The target is a RelE/ParE family toxin of a type II toxin-antitoxin system from Ignavibacteria, or possibly one domain of that protein. The binding site covers its N-terminal strand and the helices that follow, and the binder is a helical miniprotein of 90 residues.

Target sequence: MPFVVLIPKKVEKQIAALPVEVIERVLLLLGGLTNNPFPQNSKKLKNRNGYRLRIGEYRIIYEINENERSIIVLRVAHRKEVYKK

Starting binder sequence: SEEEIIQRYFRRVERLMKKNKGNKRAQRFYKEFNEFLKDMNSGLKKVKRLLSSGSESSSSLLSMISKLMRSLREMLRLYLIALKKIEKKQ

Modelled complex:
């Protein structure tokens, strides 16, 4: 079974605020995660759970739940903003 | 119901694309992303068939159906937002 990508409302708002060119790329990448949750350009985060993908100056932060076969998108933001608490 | 919301979103996408036949950027994005959405919908139908056949645990299949429907609705909503933004730039 493919993985299921879930996008919380807070993250939906983050994506919707991006330039439309970035939104298109984000959606295509998120679609790709359903078949491959570990694409070559994904990196595991240091000292925390989760992975990140790059789209130009933007980053997608996500976690994988293997047991539930689900991916939850935690944050989509510019690289200068994405790691701030 | 969740299924009715999903079908409404698909119909909205169809209307928007019909209205924007001349928008090559919107049509290109639609072509690429629509295949993904069709695959998700086919996956949802497969899980529903497995539930009706009784070959697997009902609670496991119901949980999968719920997550797939939520994911599809969330993806469709963002897709509509993106298409509307592309339309405004025309």
């Amino acid at each position: 079974m493919p993985f299921v990508v879930l996008i919380p409302k807070k993250v939906e708002k983050q994506i919707a605020a991006l330039p439309v060119e970035v939104i298109e790329r984000v959606l295509l990448l998120l679609g790709g995660l359903t078949n491959n949750p570990f694409p070559q350009n994904s990196k595991k985060l240091k000292n925390r759970n989760g992975y990140r993908l790059r789209i130009g100056e933007y980053r997608i932060i996500y976690e994988i739940n293997e047991n539930e076969r689900s991916i939850i998108v935690l944050r989509v933001a510019h690289r200068k903003e994405v790691y701030k608490k | 119901s969740e299924e009715e919301i999903i079908q409404r979103y698909f119909r909205r996408v169809e209307r928007l694309m019909k209205k924007n036949k001349g928008n090559k950027r919107a049509q290109r994005f639609y072509k690429e992303f629509n295949e993904f959405l069709k695959d998700m919908n086919s996956g949802l139908k497969k899980v529903k068939r497995l539930l009706s056949s009784g070959s697997e645990s009902s609670s496991s299949l119901l949980s999968m159906i719920s997550k797939l429907m939520r994911s599809l609705r969330e993806m469709l909503r963002l897709y509509l937002i993106a298409l509307k933004k592309i339309e405004k730039k025309q």

The binder's third helix runs along target strand residues V4 to L6, crosses a hydrophobic patch formed by I7, I15, L27 and L30, and ends near V20 and E21. Its second helix covers the target from E24 to T34. All structures and effects on binding described here come from computation, and none has been checked by experiment. Each variant is made from the current lead, initially the starting binder, and compared with it.

The first variant is G43H, in the binder's second helix, where the glycine makes no steady contact with the target. The replacement is predicted to be helpful. H43 rests against target P2 and forms a hydrogen bond with target N35, while binder V47 gains contact with target M1. A side chain now occupies a position that had none, which probably extends the interface, although binder F33 loses its contacts with target L27 and L28. This variant becomes the current lead.

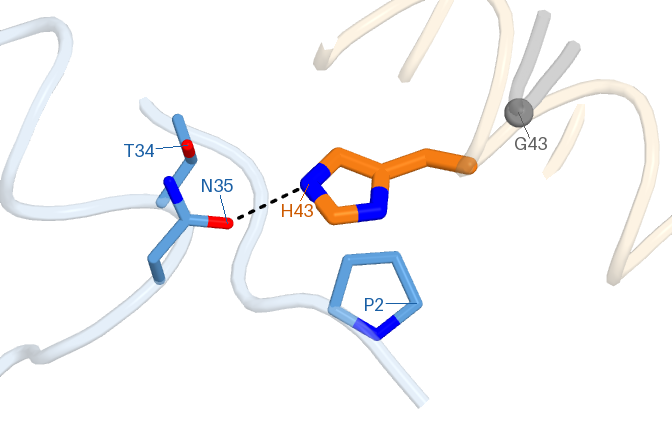
G43H beside target P2, T34 and N35, with the old residue in gray, the new one in orange and target residues in blue. Dashes in these pictures mark polar contacts in a single prediction; the text counts only contacts that most of the models share.

L50F+I81N changes a leucine that lies against target M1 and an isoleucine that lies against target A16. Predicted binding is reduced. Neither new side chain keeps a steady hold on the target. The rigid phenyl ring may fit poorly beside M1, and polar asparagine is a weak partner for an alanine methyl group, but the two effects cannot be separated.

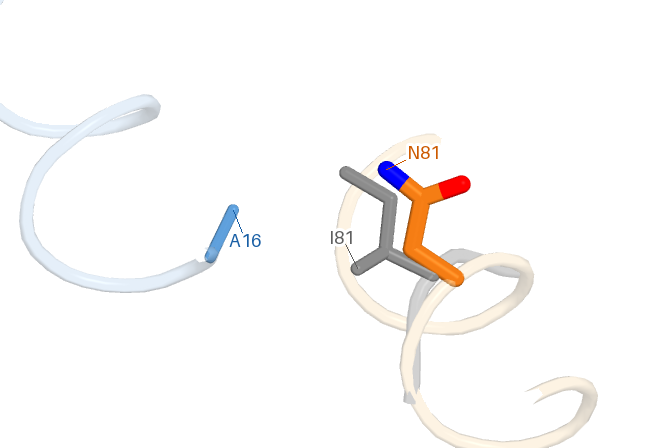
I81N and target A16.

I81V alone shortens the binder side chain that meets target A16 by one carbon. This is predicted to be harmless, though it brings no gain. Valine still reaches A16, so a smaller branched, nonpolar residue appears sufficient here. The current lead keeps its isoleucine.

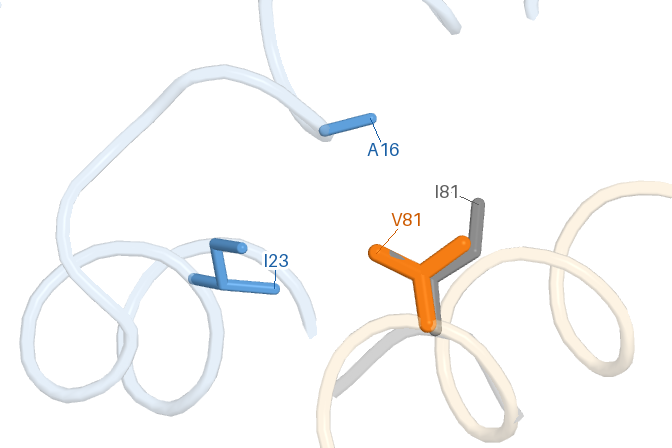
I81V with target A16 and I23.

Binder R77 lies against target E12 and forms a salt bridge with it. With R77F, predicted binding is essentially unchanged. The ring maintains contact with E12 but cannot pair with its charge. Either the salt bridge contributes little, or restored packing between binder F33 and target L27 and L28 makes up for it.

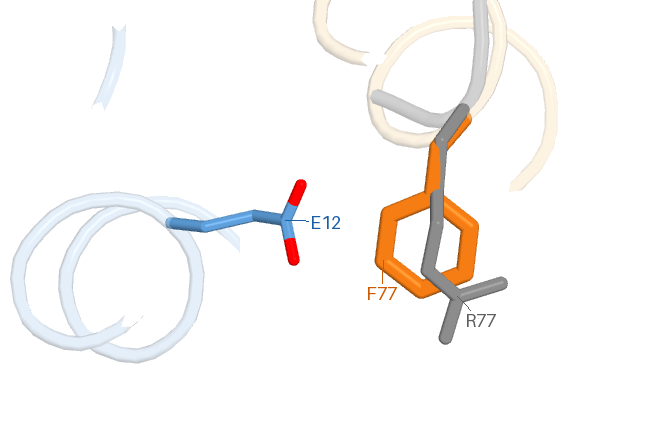
R77F and target E12.

R77S exchanges the same arginine, with its salt bridge to target E12, for a small polar residue. It too is predicted to be harmless. Serine forms a hydrogen bond with E12. Since both a ring and a hydroxyl group can stand in for arginine, the position seems to demand neither a particular size nor a positive charge.

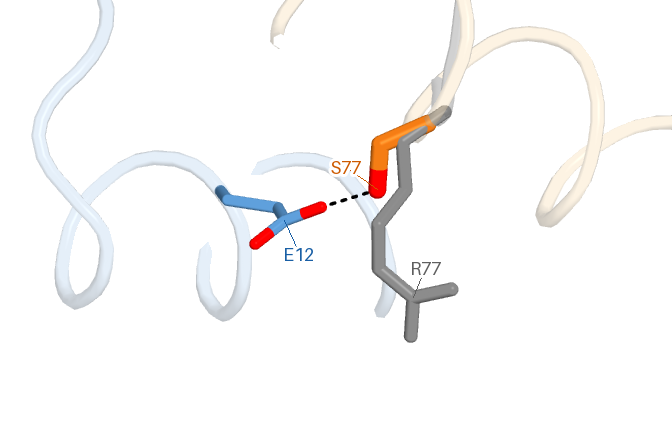
R77S and target E12.

E74K reverses the charge of a binder residue that touches target I7 and forms a hydrogen bond with its backbone. Predicted binding stays about the same. Lysine preserves both interactions and adds a salt bridge to target E12, while the bridge from binder R28 to target E24 disappears. An attractive new charge pair need not improve the interface as a whole, and the replacement is not kept.

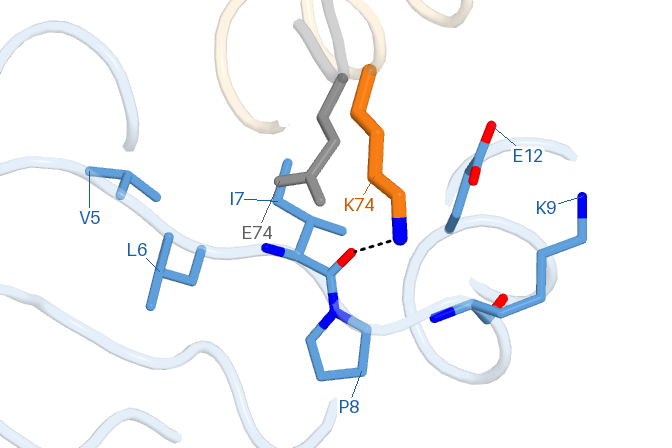
E74K with target V5 through K9 and E12.

In the binder's third helix, L68 rests on V4 of the target strand. The replacement L68R is predicted to be harmful. Arginine still touches V4, reaches target M1 and forms a hydrogen bond with the backbone of target P2, although neighboring binder K67 loses contact with V4. The likely cost is placing a charged group among nonpolar side chains, where it must shed water without finding an opposite charge.

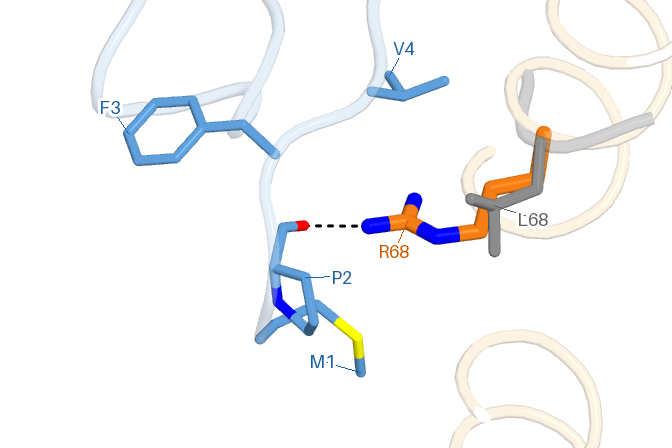
L68R with target M1, P2, F3 and V4.

D39S alters a second-helix aspartate that forms a hydrogen bond with target N35. There is little change in predicted binding. Serine makes the same connection, suggesting that a small polar group suffices and that the negative charge is dispensable.

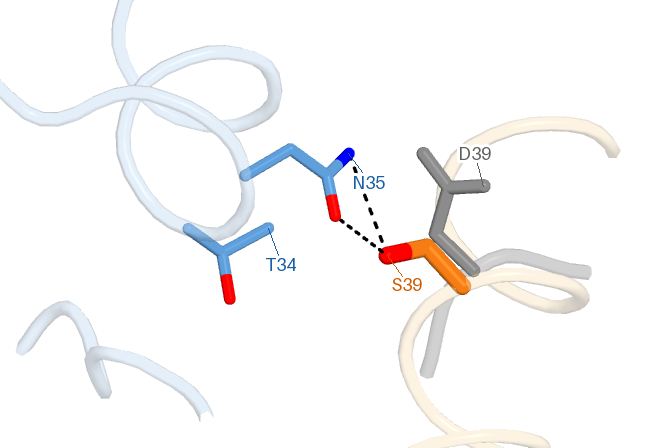
D39S with target T34 and N35.

R25N+K85L replaces two basic residues of the binder. R25 touches target E21 and forms a salt bridge with E24, while K85 lies across target V20 and I23 and donates hydrogen bonds to the backbone of A16 and L18. The pair is predicted to be harmless. N25 has no steady target contact, and L85 retains only V20. These polar interactions may be worth little more than the interactions with water that they displace.

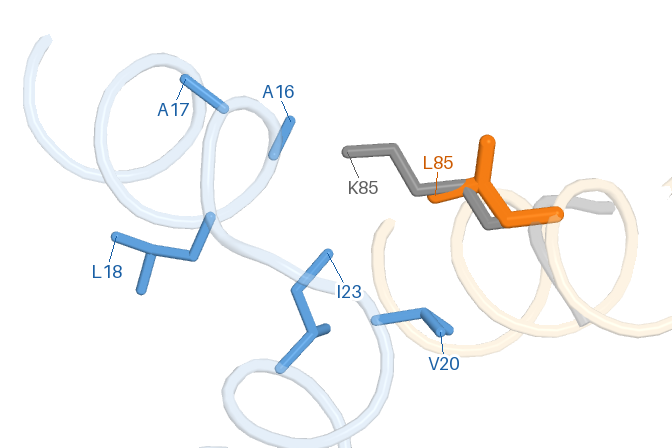
K85L with target A16, A17, L18, V20 and I23.

In L50I+M75K, the leucine beside target M1 changes together with a methionine that sits on target I7, L27 and L30. Predicted binding is reduced. I50 only grazes M1, and K75 makes marginal contact with target I7, L30 and G31. A charged amine is a poor match for this hydrophobic patch and is a plausible cause, although looser packing at binder position 50 may also contribute.

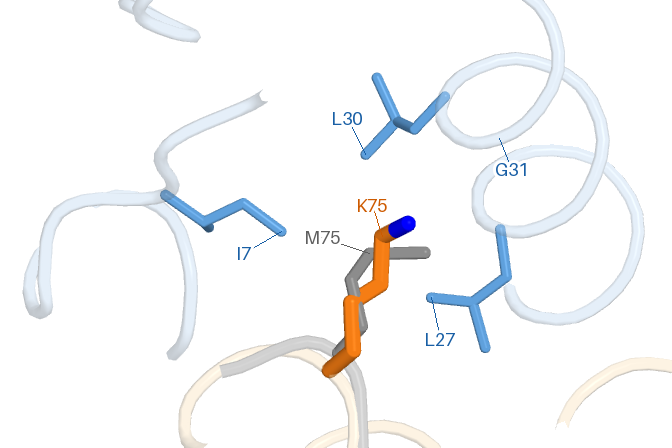
M75K with target I7, L27, L30 and G31.

R25V+E74Y removes the arginine paired with target E24 and the glutamate bonded to the backbone of target I7. Together, the replacements leave predicted binding about where it was. V25 just brushes target V20, while Y74 lies against target L6 and I7 without the backbone hydrogen bond. The broad aromatic surface may compensate for the lost polar contacts.

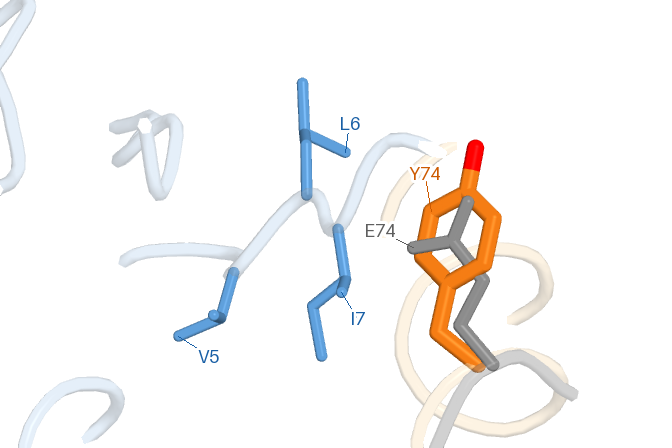
E74Y with target V5, L6 and I7.

Binder E32 touches target L28, and binder V47 touches target M1. Changing them to give E32K+V47E is predicted to be harmless. Both contacts survive. Lysine and glutamate can offer their methylene groups to a nonpolar neighbor while leaving their charged tips in water, which may be what happens here.

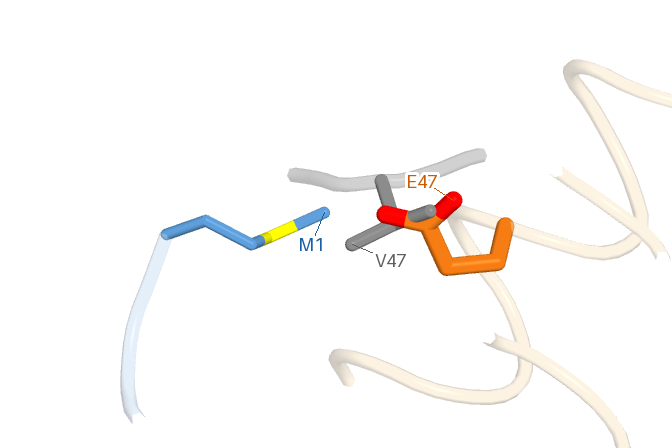
V47E and target M1.

K67R+E74L changes two residues along the target strand. Binder K67 touches target V4 and engages target E68 through both a salt bridge and a backbone hydrogen bond, while binder E74 is bonded to the backbone of target I7. This combination is predicted to be harmful. R67 keeps the V4 contact and hydrogen bond but loses the salt bridge. L74 touches target I7 and E12 without a hydrogen bond. Because the variant containing E74Y tolerates loss of that bond, suspicion falls partly on K67R, though neither replacement is tested alone.

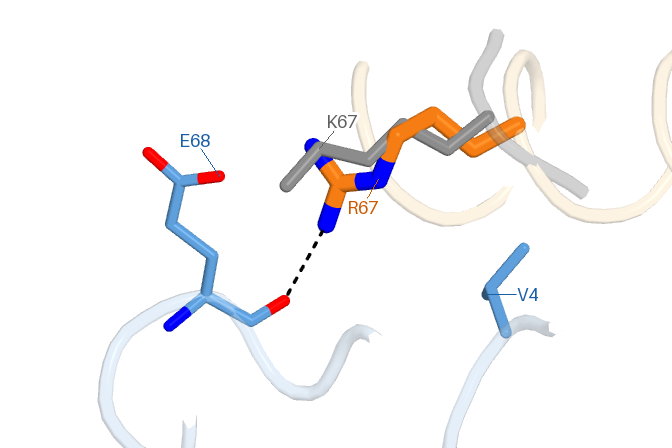
K67R with target V4 and E68.

E74K+Y79F again replaces the glutamate at target I7, this time along with a tyrosine that rests on target L27. Predicted binding is improved. K74 keeps the packing and backbone hydrogen bond at I7, while F79 makes only faint contact with L27. In the second helix, binder F29 gains contact with target L28, and binder F36 with target G31 and T34.

Since E74K alone makes little difference, the benefit probably comes from Y79F or from the combination. Removing the tyrosine hydroxyl may let the helices settle more favorably, but the contacts of F79 itself do not explain the gain. Both replacements join H43 in the current lead.

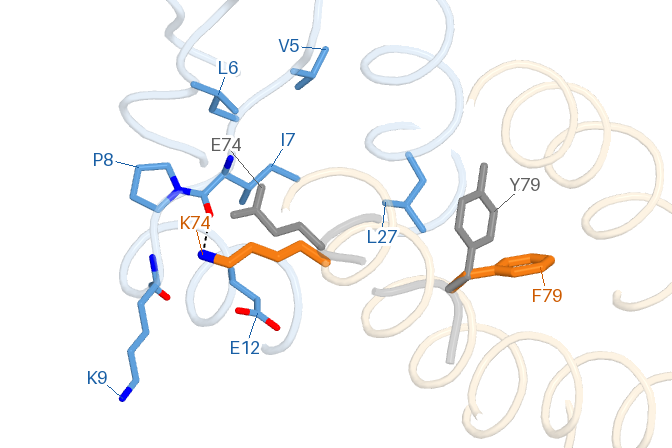
E74K+Y79F with target V5 through K9, E12 and L27.

In this new background, binder I81 scarcely reaches target A16, and binder K89 touches target V20 and pairs with E21. I81V+K89R leaves predicted binding essentially unchanged. Valine packs against A16, and arginine reproduces the contacts of lysine. Both replacements conserve the original chemistry, which probably accounts for the similar result.

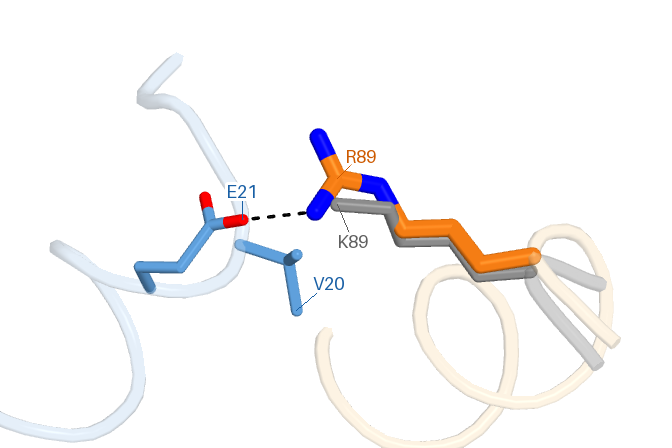
K89R with target V20 and E21.

R77E puts a negative charge in place of the arginine that forms a salt bridge with target E12. The reversal is predicted to be harmless. E77 sits near the like charge of E12, and binder K74 now touches E12 while losing its hydrogen bond to target I7. Water and the nearby lysine may soften the repulsion. As with phenylalanine and serine, the position appears permissive.

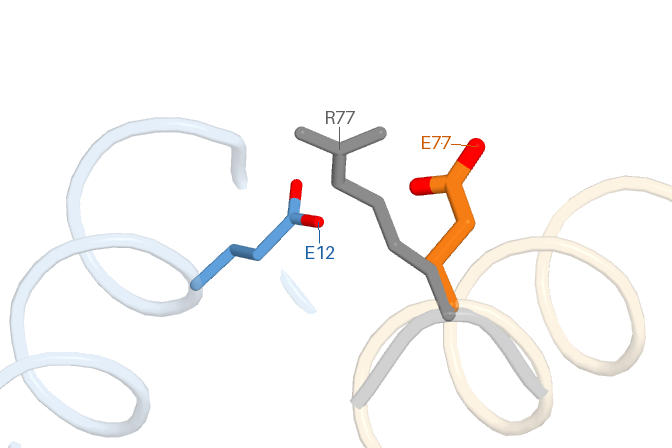
R77E and target E12.

K89N shortens and neutralizes the binder residue that meets target V20 and E21. Predicted binding hardly changes. Asparagine loses the salt bridge and makes only slight contact with V20. At the very end of the helix, a mobile lysine may contribute little to begin with.

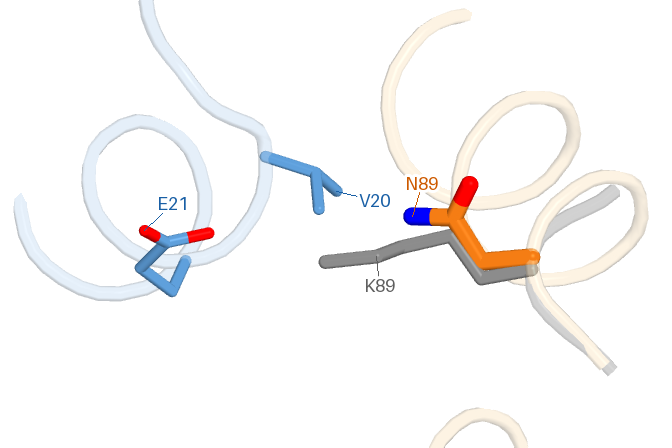
K89N with target V20 and E21.

R25L+R77F substitutes nonpolar residues for two binder arginines, the first paired with target E21 and E24 and the second with target E12. The variant is predicted to be harmful. L25 lies against target V20 and E24, and F77 against E12. Binder F29 shifts from target L28 toward V20 and I23, and binder F36 loses target T34. R77F and other replacements of R25 are tolerated in the earlier lead, so no single lost salt bridge is an obvious cause. The combined loss of charge, or the displaced packing of the second helix, may be responsible.

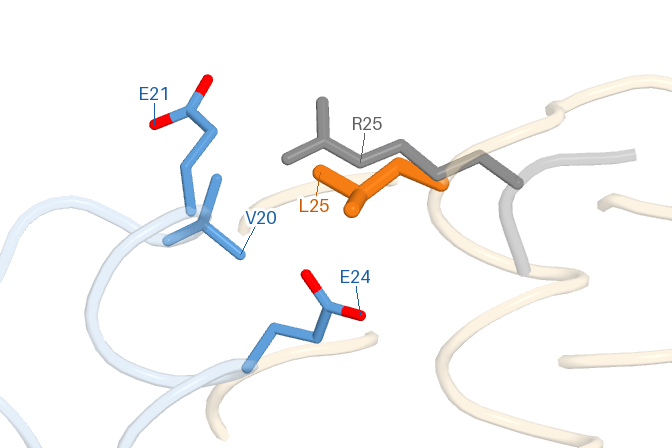
R25L with target V20, E21 and E24.

M75Q+I81V changes the methionine on target I7, L27 and L30, together with the isoleucine at the margin of target A16. Predicted binding is about the same. Glutamine retains I7 and L27 but loses L30, and valine packs against A16. Glutamine is uncharged and close to methionine in length, which may explain why this variant fares better than the one containing M75K. The accompanying replacements differ, however, so the comparison is only suggestive.

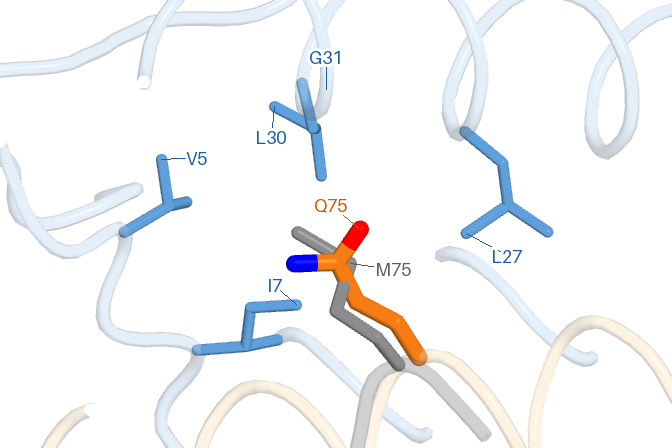
M75Q with target V5, I7, L27, L30 and G31.

The best design overall is the current lead, G43H+E74K+Y79F. Its predicted binding is improved over that of the starting binder, and its interface is modeled with confidence.

Final binder sequence: SEEEIIQRYFRRVERLMKKNKGNKRAQRFYKEFNEFLKDMNSHLKKVKRLLSSGSESSSSLLSMISKLMRSLRKMLRLFLIALKKIEKKQ

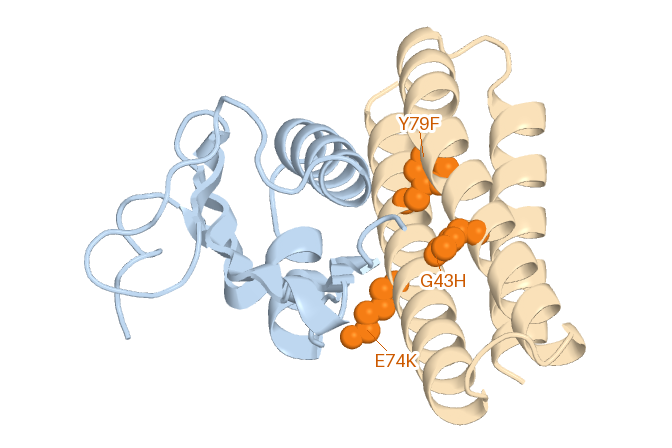
The final complex, with the target in pale blue, the binder in pale orange and side chains that differ from the start as orange spheres.

For this target, the predictions favor a binder whose third helix covers the strand and hydrophobic patch with uncharged side chains: L68 on target V4, M75 on target I7, L27 and L30, and L78 on target I15, A16 and L27. Binder S71 and K74 add hydrogen bonds to the target backbone, and binder K67 pairs with target E68. In the second helix, F29 and F36 supply aromatic packing from target L28 to T34, and histidine at position 43 extends the interface to target P2. Phenylalanine at binder position 79 is favored in combination with K74. Binder F29, F36, S71 and L78 are never varied, so their importance is inferred from contacts alone.

The predictions allow more freedom at binder positions 32, 39, 47, 77, 85 and 89, and accept either isoleucine or valine at 81. Individual salt bridges to target E12, E21 and E24 appear expendable. The clearest thing to avoid is arginine at binder position 68. Paired replacements also argue, less certainly, against lysine at 75, asparagine at 81, changes to L50, K67R with E74L, and making positions 25 and 77 hydrophobic together.